The starting design was a 69-residue minibinder that laid its second and third helices against a helical patch of thiamine-phosphate pyrophosphorylase from Alphaproteobacteria.

Target sequence: MRRRHSQRLPEIWLFTDPRMGDALWEAIRRLPRGSGIVLRHYGAEDRKAVARRAAKLARRYGHMLVVAGDRRLARAVGAAGVHMPDGGRPVRDVITAASHDRAGLVRARRAGASLVFLSPAFPTRSHPGARTLSRVRFGLTARRAGIAVAALGGMNGKRYARMHALGAQAWGAIDAWM

Starting binder sequence: SDEELRQAYGAIEGEKVFRAKMAEGFSEEEARDLGEAQRLIGAAADPADRRMAEEMFESLDRTVRRLMQ

Backbone model:
Amino acid sequence: MRRRHSQRLPEIWLFTDPRMGDALWEAIRRLPRGSGIVLRHYGAEDRKAVARRAAKLARRYGHMLVVAGDRRLARAVGAAGVHMPDGGRPVRDVITAASHDRAGLVRARRAGASLVFLSPAFPTRSHPGARTLSRVRFGLTARRAGIAVAALGGMNGKRYARMHALGAQAWGAIDAWM
Amino acid sequence: SDEELRQAYGAIEGEKVFRAKMAEGFSEEEARDLGEAQRLIGAAADPADRRMAEEMFESLDRTVRRLMQ
């Protein structure tokens, strides 16, 4: 099947990390049906094998797989799309992106992203004033974006309920699955 | 100026909401977020901006109350 129907994007996203080792496969199995997977594994020697297995498991468990950067790998394994594509040919696949600010959201929208992971969703140690306003500003940004925005950085299920109330349509984590 | 008056009004209303939510048992983070949303409601010059802030406030308040049950 070459053409996809319009898809609802997953609300829950696993960002993979080579440090997971074999725990990655159990994490994919345990994800709620219809979750998303961003295959990162940048520079891993076994990246193709990991991507191939992740794609097989994603199909088995009803997950959406996107591959970071490498369009050719994404196509080779039958992934739904690409995360932060490195440019090149026109895409009909799902595109996801990551951003830290409004300018990055604008660039992602222009690039045709269906979902943007906006980070950090929860403050780091930087600015006390920014920390007091960051979540409501996230909400304003998400509601004005013209594309779906996911919360990334310091996320868990309880925090997602609050971010969803503010305007996030999904969330992602690396550490929550380890 | 009108802008200064709106900002002052928003700040006052936001602080009232923050204190009320703390008294109701909301976490400091939750109360601060609701206070900030209220500040934006009170400071809004544009009806569309006010509506957006009101939607955020109502949705967040409802969600936190549900989670507290």
């Amino acid at each position: 099947m070459r053409r996809r129907h319009s898809q609802r994007l997953p609300e829950i996203w696993l960002f993979t990390d080579p440090r997971m080792g074999d725990a990655l496969w159990e994490a994919i199995r345990r994800l709620p049906r219809g979750s998303g997977i961003v295959l990162r594994h940048y520079g891993a020697e076994d990246r193709k094998a990991v991507a191939r297995r992740a794609a097989k498991l994603a199909r088995r468990y009803g997950h959406m797989l996107v591959v970071a950067g490498d369009r050719r790998l994404a196509r080779a394994v039958g992934a739904a799309g690409v995360h932060m594509p490195d440019g090149g040919r026109p895409v009909r696949d799902v595109i996801t992106a990551a951003s830290h600010d409004r300018a990055g959201l604008v660039r992602a929208r222009r690039a045709g992203a269906s979902l943007v992971f906006l980070s950090p969703a929860f403050p780091t140690r930087s600015h006390p004033g920014a920390r007091t306003l960051s979540r409501v500003r996230f909400g304003l940004t998400a509601r004005r974006a013209g594309i779906a925005v996911a919360a990334l950085g310091g996320m868990n299920g309880k925090r997602y309920a609050r971010m969803h109330a503010l305007g996030a349509q999904a969330w992602g984590a690396i550490d929550a699955w380890m | 100026s009108d802008e200064e008056l709106r900002q002052a009004y928003g700040a006052i209303e936001g602080e009232k909401v923050f204190r009320a939510k703390m008294a109701e048992g909301f976490s400091e983070e939750e109360a601060r977020d609701l206070g900030e949303a209220q500040r934006l409601i009170g400071a809004a010059a544009d009806p569309a901006d006010r509506r957006m802030a009101e939607e955020m406030f109502e949705s967040l308040d409802r969600t936190v109350r549900r989670l507290m049950q």

All structures and effects described here are predictions from modelling, and none has been checked in the laboratory. Every residue mentioned with a number above 100 belongs to the target, and the rest belong to the binder.

On binder helix 2, E29, E30 and D33 met the target's R135 and R162, while E36 and L40 lay against L133, V136 and L140. Helix 3 set M52, M56, S59, L60 and T63 along a surface running from L140 to A161, with D49 and E55 forming salt bridges to R144 and R143. This design was the first lead, and each mutant was built on the current lead and compared with it.

The first mutant, E29→Y + D33→Y, replaced two acids that rested against R135, with E29 also paired to R162 and D33 to R135 itself. It was predicted to destabilize the complex severely, and no reliable binding position emerged. Tyrosine is bulky and neutral, so lost charge pairing, crowding or both may have been responsible.

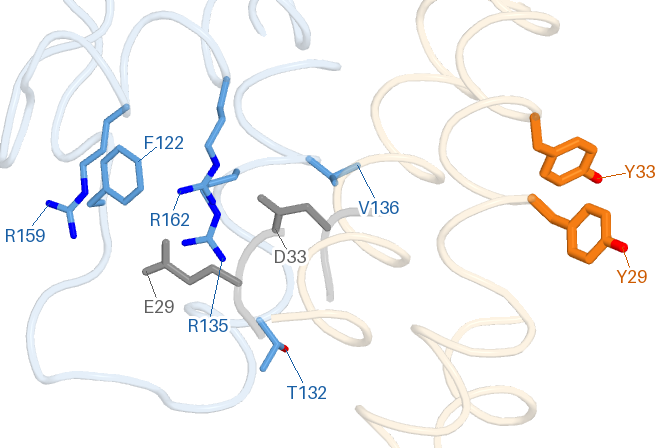
E29→Y + D33→Y overlaid on the lead's pose near R135 and R162, with old side chains in gray, new ones in orange and target residues in blue. Only one of the repeated predictions is pictured each time, with dashes for its possible hydrogen bonds; the text follows the consensus of the predictions, so the two can differ.

L40→I + T63→S altered a leucine lying on L140 and a threonine lying on A161 and A165. The modelled interaction got much weaker. I40 kept L140 and added V136, but S63 only grazed the two alanines, and helix 2 lost packing against T132, L133 and R135. The missing threonine methyl may have mattered, as may the beta branching of isoleucine.

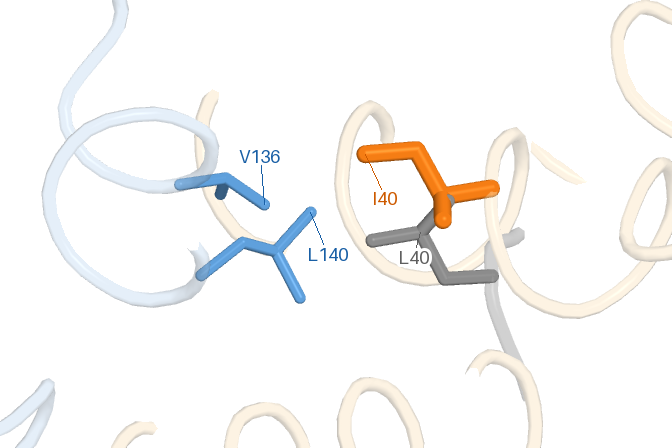
L40→I beside target V136 and L140.

In R32→E + D33→E, an arginine touching T132 reversed its charge, and the aspartate paired with R135 grew by one carbon. This mutant scored far below the current lead. Yet E32 formed a salt bridge with R135, and E33 paired with both R135 and R162, while E29 stopped packing against R135. These contacts do not explain so large a drop, and they show that extra salt bridges need not improve a design.

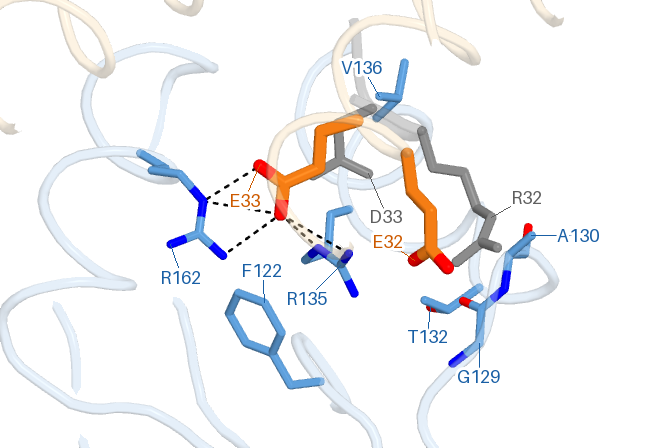
R32→E + D33→E near target T132, R135 and R162.

D33→E + D49→Y changed the salt-bridge partners of R135 and R144, one on each contacting helix. It was a far poorer predicted binder and could not be placed on the target with confidence. Tyrosine gave up the charge facing R144, and the longer acid may have fitted less well beside R135, but the two effects could not be separated.

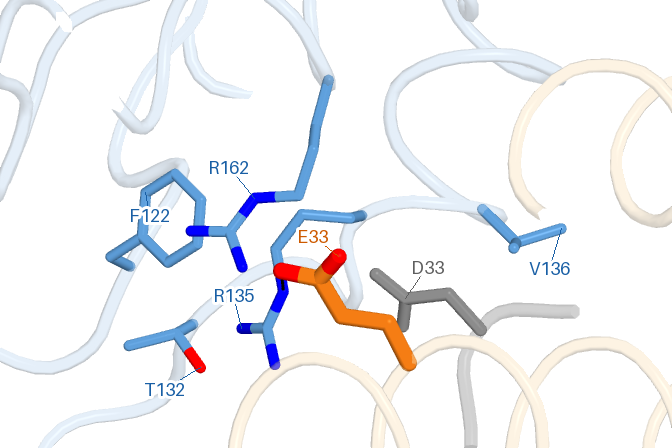
D33→E with target R135, V136 and R162.

Next came E30→D + G35→A. E30 had leaned against R162, whereas G35 had no consistent contact with the target. The pair was predicted to stabilize the complex and became the current lead. D30 now formed a salt bridge with R162 in place of E29, and L60 reached L166, although contacts with T132 and L133 were lost. A35 still made no lasting contact. The shorter acid may have positioned its charge better, and alanine may have steadied helix 2, since it favors helices more than glycine does.

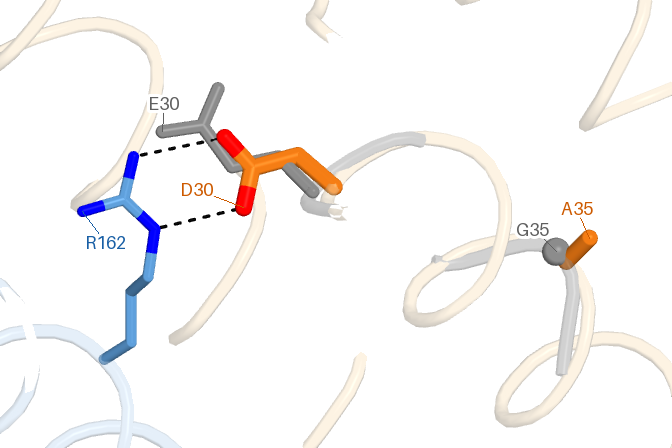
E30→D + G35→A, shown with target R162.

With those edits carried forward, D33→S + A37→G trimmed the acid paired with R135 and an alanine that just brushed V136. The mutant was predicted to weaken binding. S33 hydrogen-bonded to R135, and G37 remained at the edge of V136. E29 and E36 found new partners, but packing against V136, L140 and A165 diminished. A neutral hydrogen bond was probably a poor substitute for the salt bridge, and glycine may have loosened the helix.

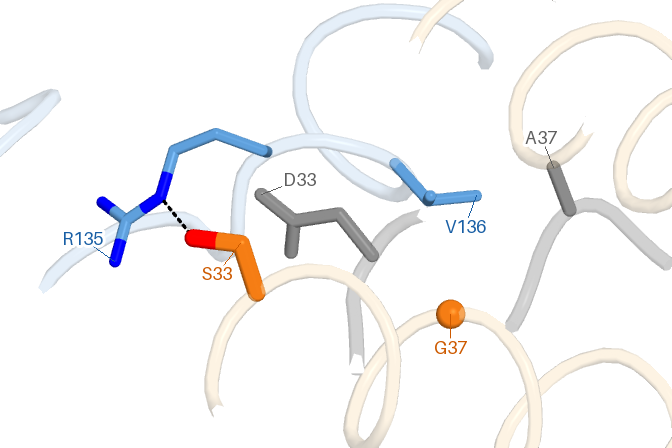
D33→S + A37→G next to target R135 and V136.

E36→W + M56→H put rings in place of a glutamate touching V136 and a methionine nestled among G139, L140, R143 and L166. The modelled interaction became far weaker, with no dependable arrangement of the two chains. Histidine is more polar and less flexible than methionine and may have suited that largely nonpolar site badly, though the bulk of tryptophan could also have contributed.

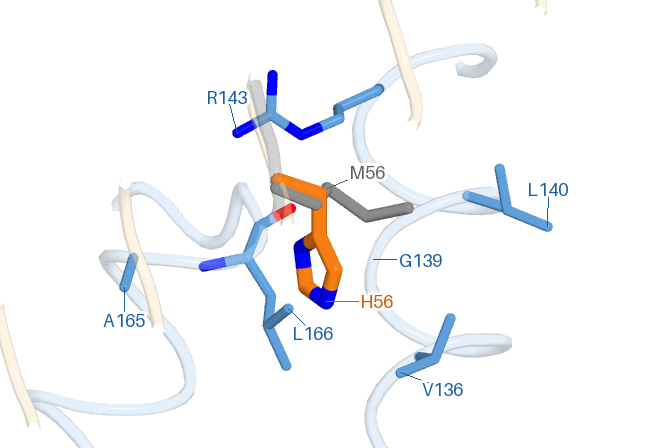
M56→H overlaid on the lead's pose among target G139, L140, R143 and L166.

A37→F + E55→L enlarged the alanine near V136 and removed the acid paired with R143. It scored below the current lead. F37 packed against V136 and L166, and L67 reached A161, but L55 made no sustained contact and L40 left L140. Losing the salt bridge may have outweighed the new packing, or the ring may have been too large to fit without disturbing its neighbors.

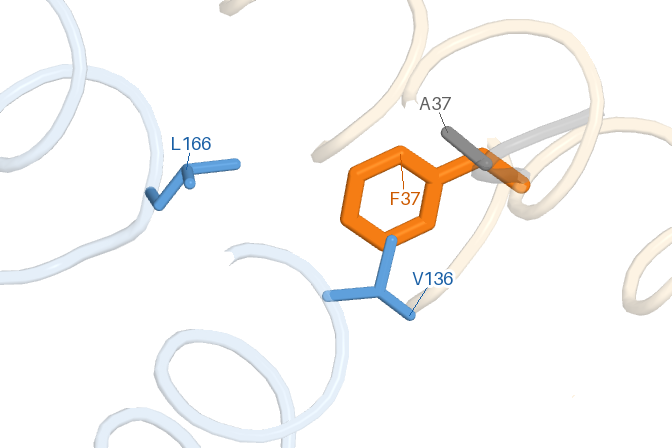
A37→F with target V136 and L166.

M56→I + L67→E changed the methionine spanning G139, L140, R143 and L166, along with a leucine that skimmed K158, A161 and R162. The pair was predicted to weaken binding sharply. E67 gained a salt bridge with R162, but I56 fell short of L166, L60 also lost L166, and L40 lost L140. The shorter, branched isoleucine plausibly failed to fill the space that methionine had occupied.

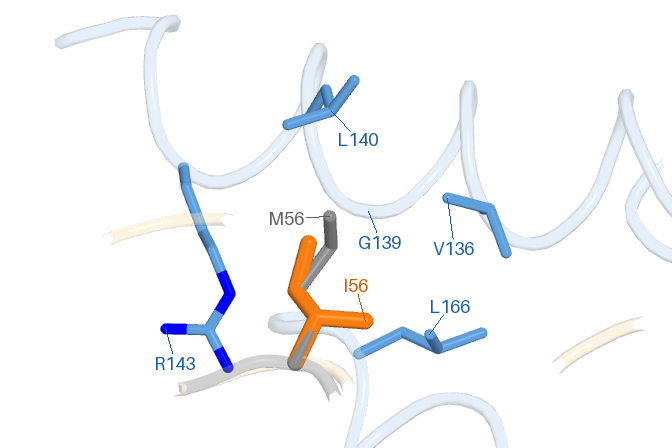
M56→I near target G139, L140, R143 and L166, with the previous binder overlaid on the new pose.

D33→F + E36→R replaced the helix 2 acids that contacted R135 and V136, respectively. This was a much poorer predicted binder, without a trustworthy placement on the target. Removing two negative charges and adding a positive one near R135 probably worked against the basic character of this surface.

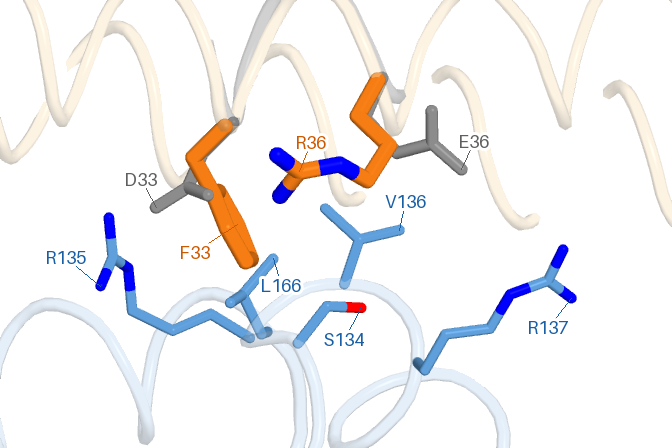
D33→F + E36→R superimposed on the lead's pose by target R135, V136 and R137.

M52→E + M56→E turned both helix 3 methionines into acids. Both had touched L140 and R143, with M52 extending to R144 and M56 to G139 and L166. The edits were predicted to destabilize the complex greatly, and its geometry became uncertain. Despite the nearby arginines, this stretch seemed to need nonpolar packing, and burying a carboxylate carries the cost of stripping away its water.

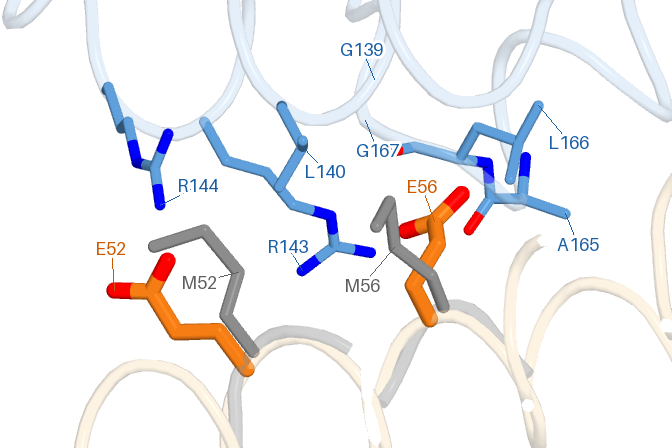
M52→E + M56→E overlaid on the lead's pose near target L140, R143, R144 and L166.

A37→L + L67→E edited two residues in only glancing contact, A37 with V136 and L67 with K158, A161 and R162. The modelled interaction got stronger, and this mutant became the current lead. L37 packed against V136, and E67 formed a salt bridge with R162. D30 additionally paired with R135 and D33 reached V136, while L40 left L140. Both new side chains matched their partners chemically, so either could have helped. The result also suggested that M56→I had been the liability when L67→E was tried earlier.

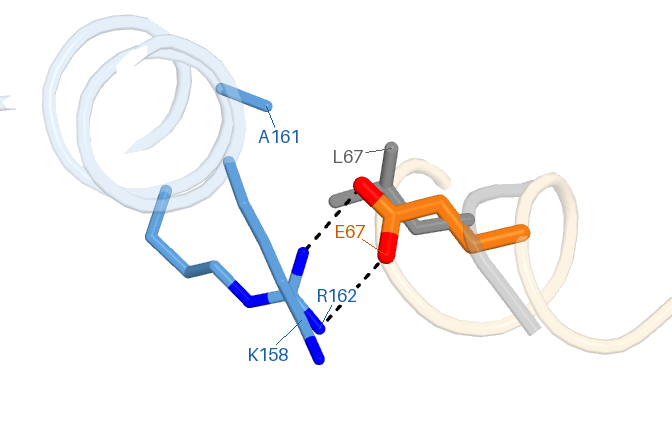
L67→E near target K158, A161 and R162, with the previous binder overlaid on the new pose.

On that background, M56→D + S59→M replaced the methionine between L140 and L166 and a serine hydrogen-bonded to the backbone of A165. The mutant scored far below the current lead and had no well-defined binding mode. Aspartate likely put a short, charged group where nonpolar reach was needed, and a methionine side chain at 59 could not donate the serine's hydrogen bond.

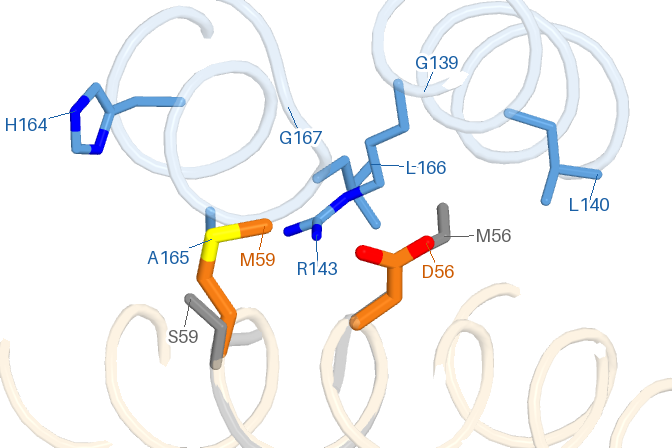
M56→D + S59→M superimposed on the lead's pose by target L140, R143, A165 and L166.

E29→M + D30→N neutralized two acids that were both paired with R135, D30 also with R162. The change was predicted to weaken binding greatly. The binder shifted, with M29 lying against F122, R135 and R162, N30 hydrogen-bonding to R162, and F26 meeting K158, R159 and R162. The added packing apparently could not replace the charge pairing.

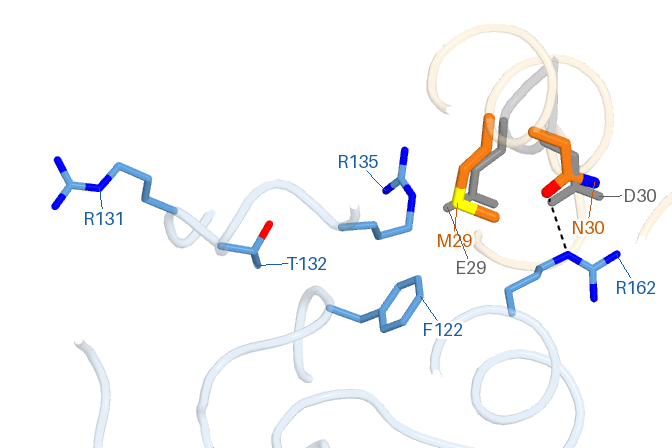
E29→M + D30→N with target F122, R135 and R162.

E29→Y + T63→I exchanged an acid paired with R135 and a threonine resting on A161 for more hydrophobic residues. It was a far poorer predicted binder. Y29 lay against F122, P123 and R135, I63 kept A161, and M52 and M56 gained packing. However, neither position 29 nor D30 now formed a salt bridge with R135, and A165 lost both the S59 hydrogen bond and its contact with L60. Those anchors may have been worth more than the new nonpolar contacts.

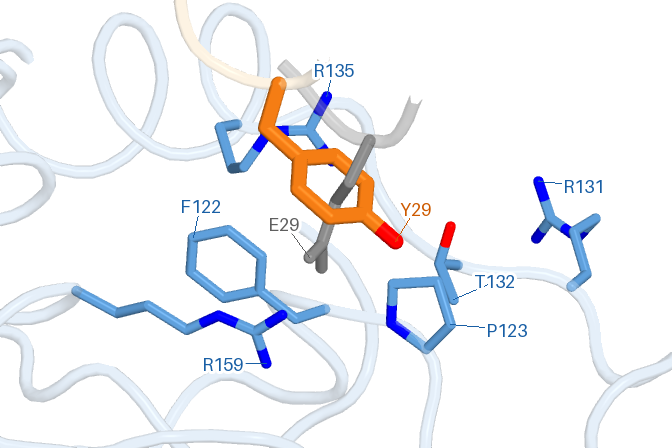
E29→Y beside target F122, P123 and R135.

L37→R + L60→K made basic residues of the leucine on V136 and the leucine on R162, A165 and L166. The modelled interaction got much weaker, leaving no credible docked structure. The likely causes were lost hydrophobic packing and repulsion from target arginines such as R135 and R162.

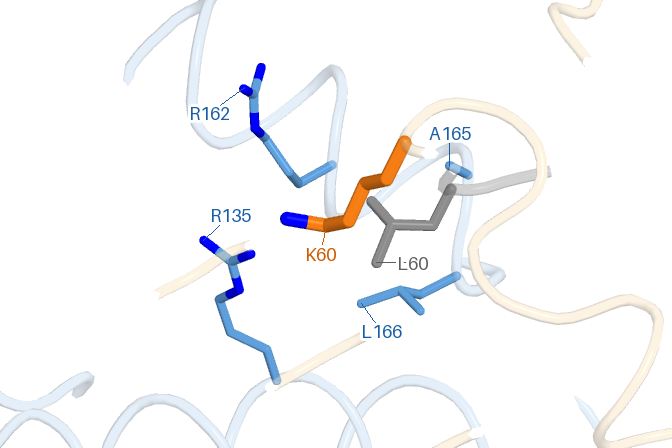
L60→K overlaid on the lead's pose among target R135, R162, A165 and L166.

M56→W + S59→V enlarged the residue between L140 and L166 and removed the hydroxyl bonded to A165. The pair was predicted to destabilize the complex substantially. W56 kept all of methionine's partners, and V59 still touched A165, though without the hydrogen bond. E55 lost its salt bridge with R143, M52 left R144, and E29 traded packing against R135 for a backbone hydrogen bond. The large ring may have displaced helix 3, although the missing hydroxyl could equally have mattered.

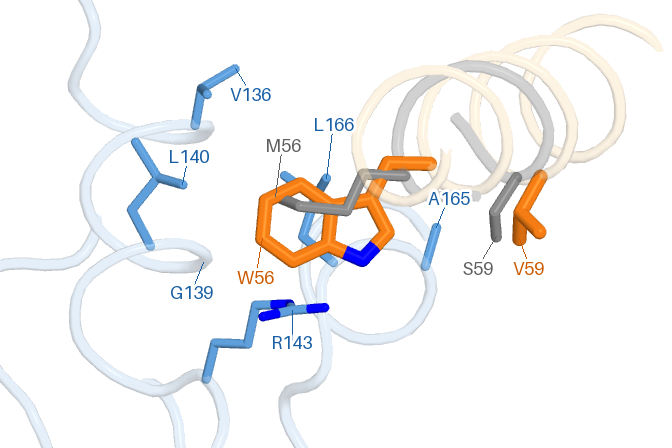
M56→W + S59→V with target L140, R143, A165 and L166.

M52→R + L60→R replaced a methionine lying along R143 and R144 and the leucine touching R162, A165 and L166. It scored far below the current lead, and its position on the target was unresolved. Each edit brought a positive charge up to a target arginine, so repulsion probably compounded the loss of nonpolar contact.

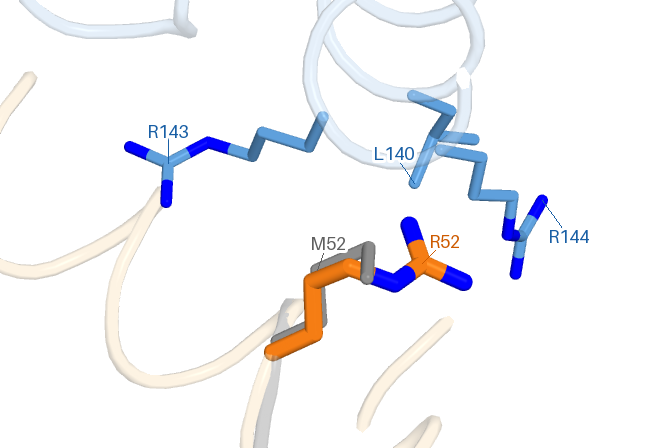
M52→R superimposed on the lead's pose near target L140, R143 and R144.

The best design overall carried E30→D + G35→A + A37→L + L67→E. It was a far better predicted binder than the starting design, and its interface was modelled with confidence.

Final binder sequence: SDEELRQAYGAIEGEKVFRAKMAEGFSEEDARDLAELQRLIGAAADPADRRMAEEMFESLDRTVRREMQ

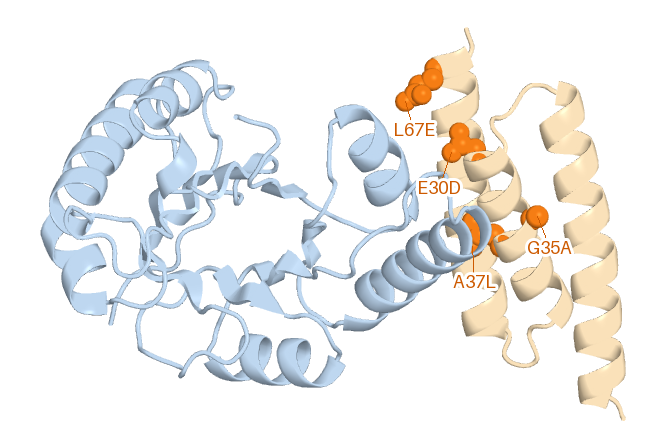
The whole final complex, with the target in pale blue, the binder in pale orange and side chains that differ from the start as orange spheres.

Against this target, the predictions favored a nonpolar center bordered by acids that meet the arginines. On the binder, that meant E29, D30 and D33 facing R135, D30 and E67 facing R162, and E55 and D49 facing R143 and R144. In the center, they favored leucine at 37 beside E36 on V136, methionine at 52 along R143 and R144, flexible methionine at 56 reaching from L140 to L166, and leucine at 60 over A165 and L166. Small residues completed the fit, with S59 bonding to the A165 backbone, T63 resting on A161 and A35 possibly supporting helix 2.

Because the edits came in pairs, each preference at a single position remains an inference. The predictions went against mutants that neutralized the acids around R135, added positive charge to the interface, put charges at 37, 52, 56 or 60, or removed the S59 hydroxyl. Every mutant that altered D33 or M56 scored lower, even with a conservative replacement, so the predictions favor keeping both.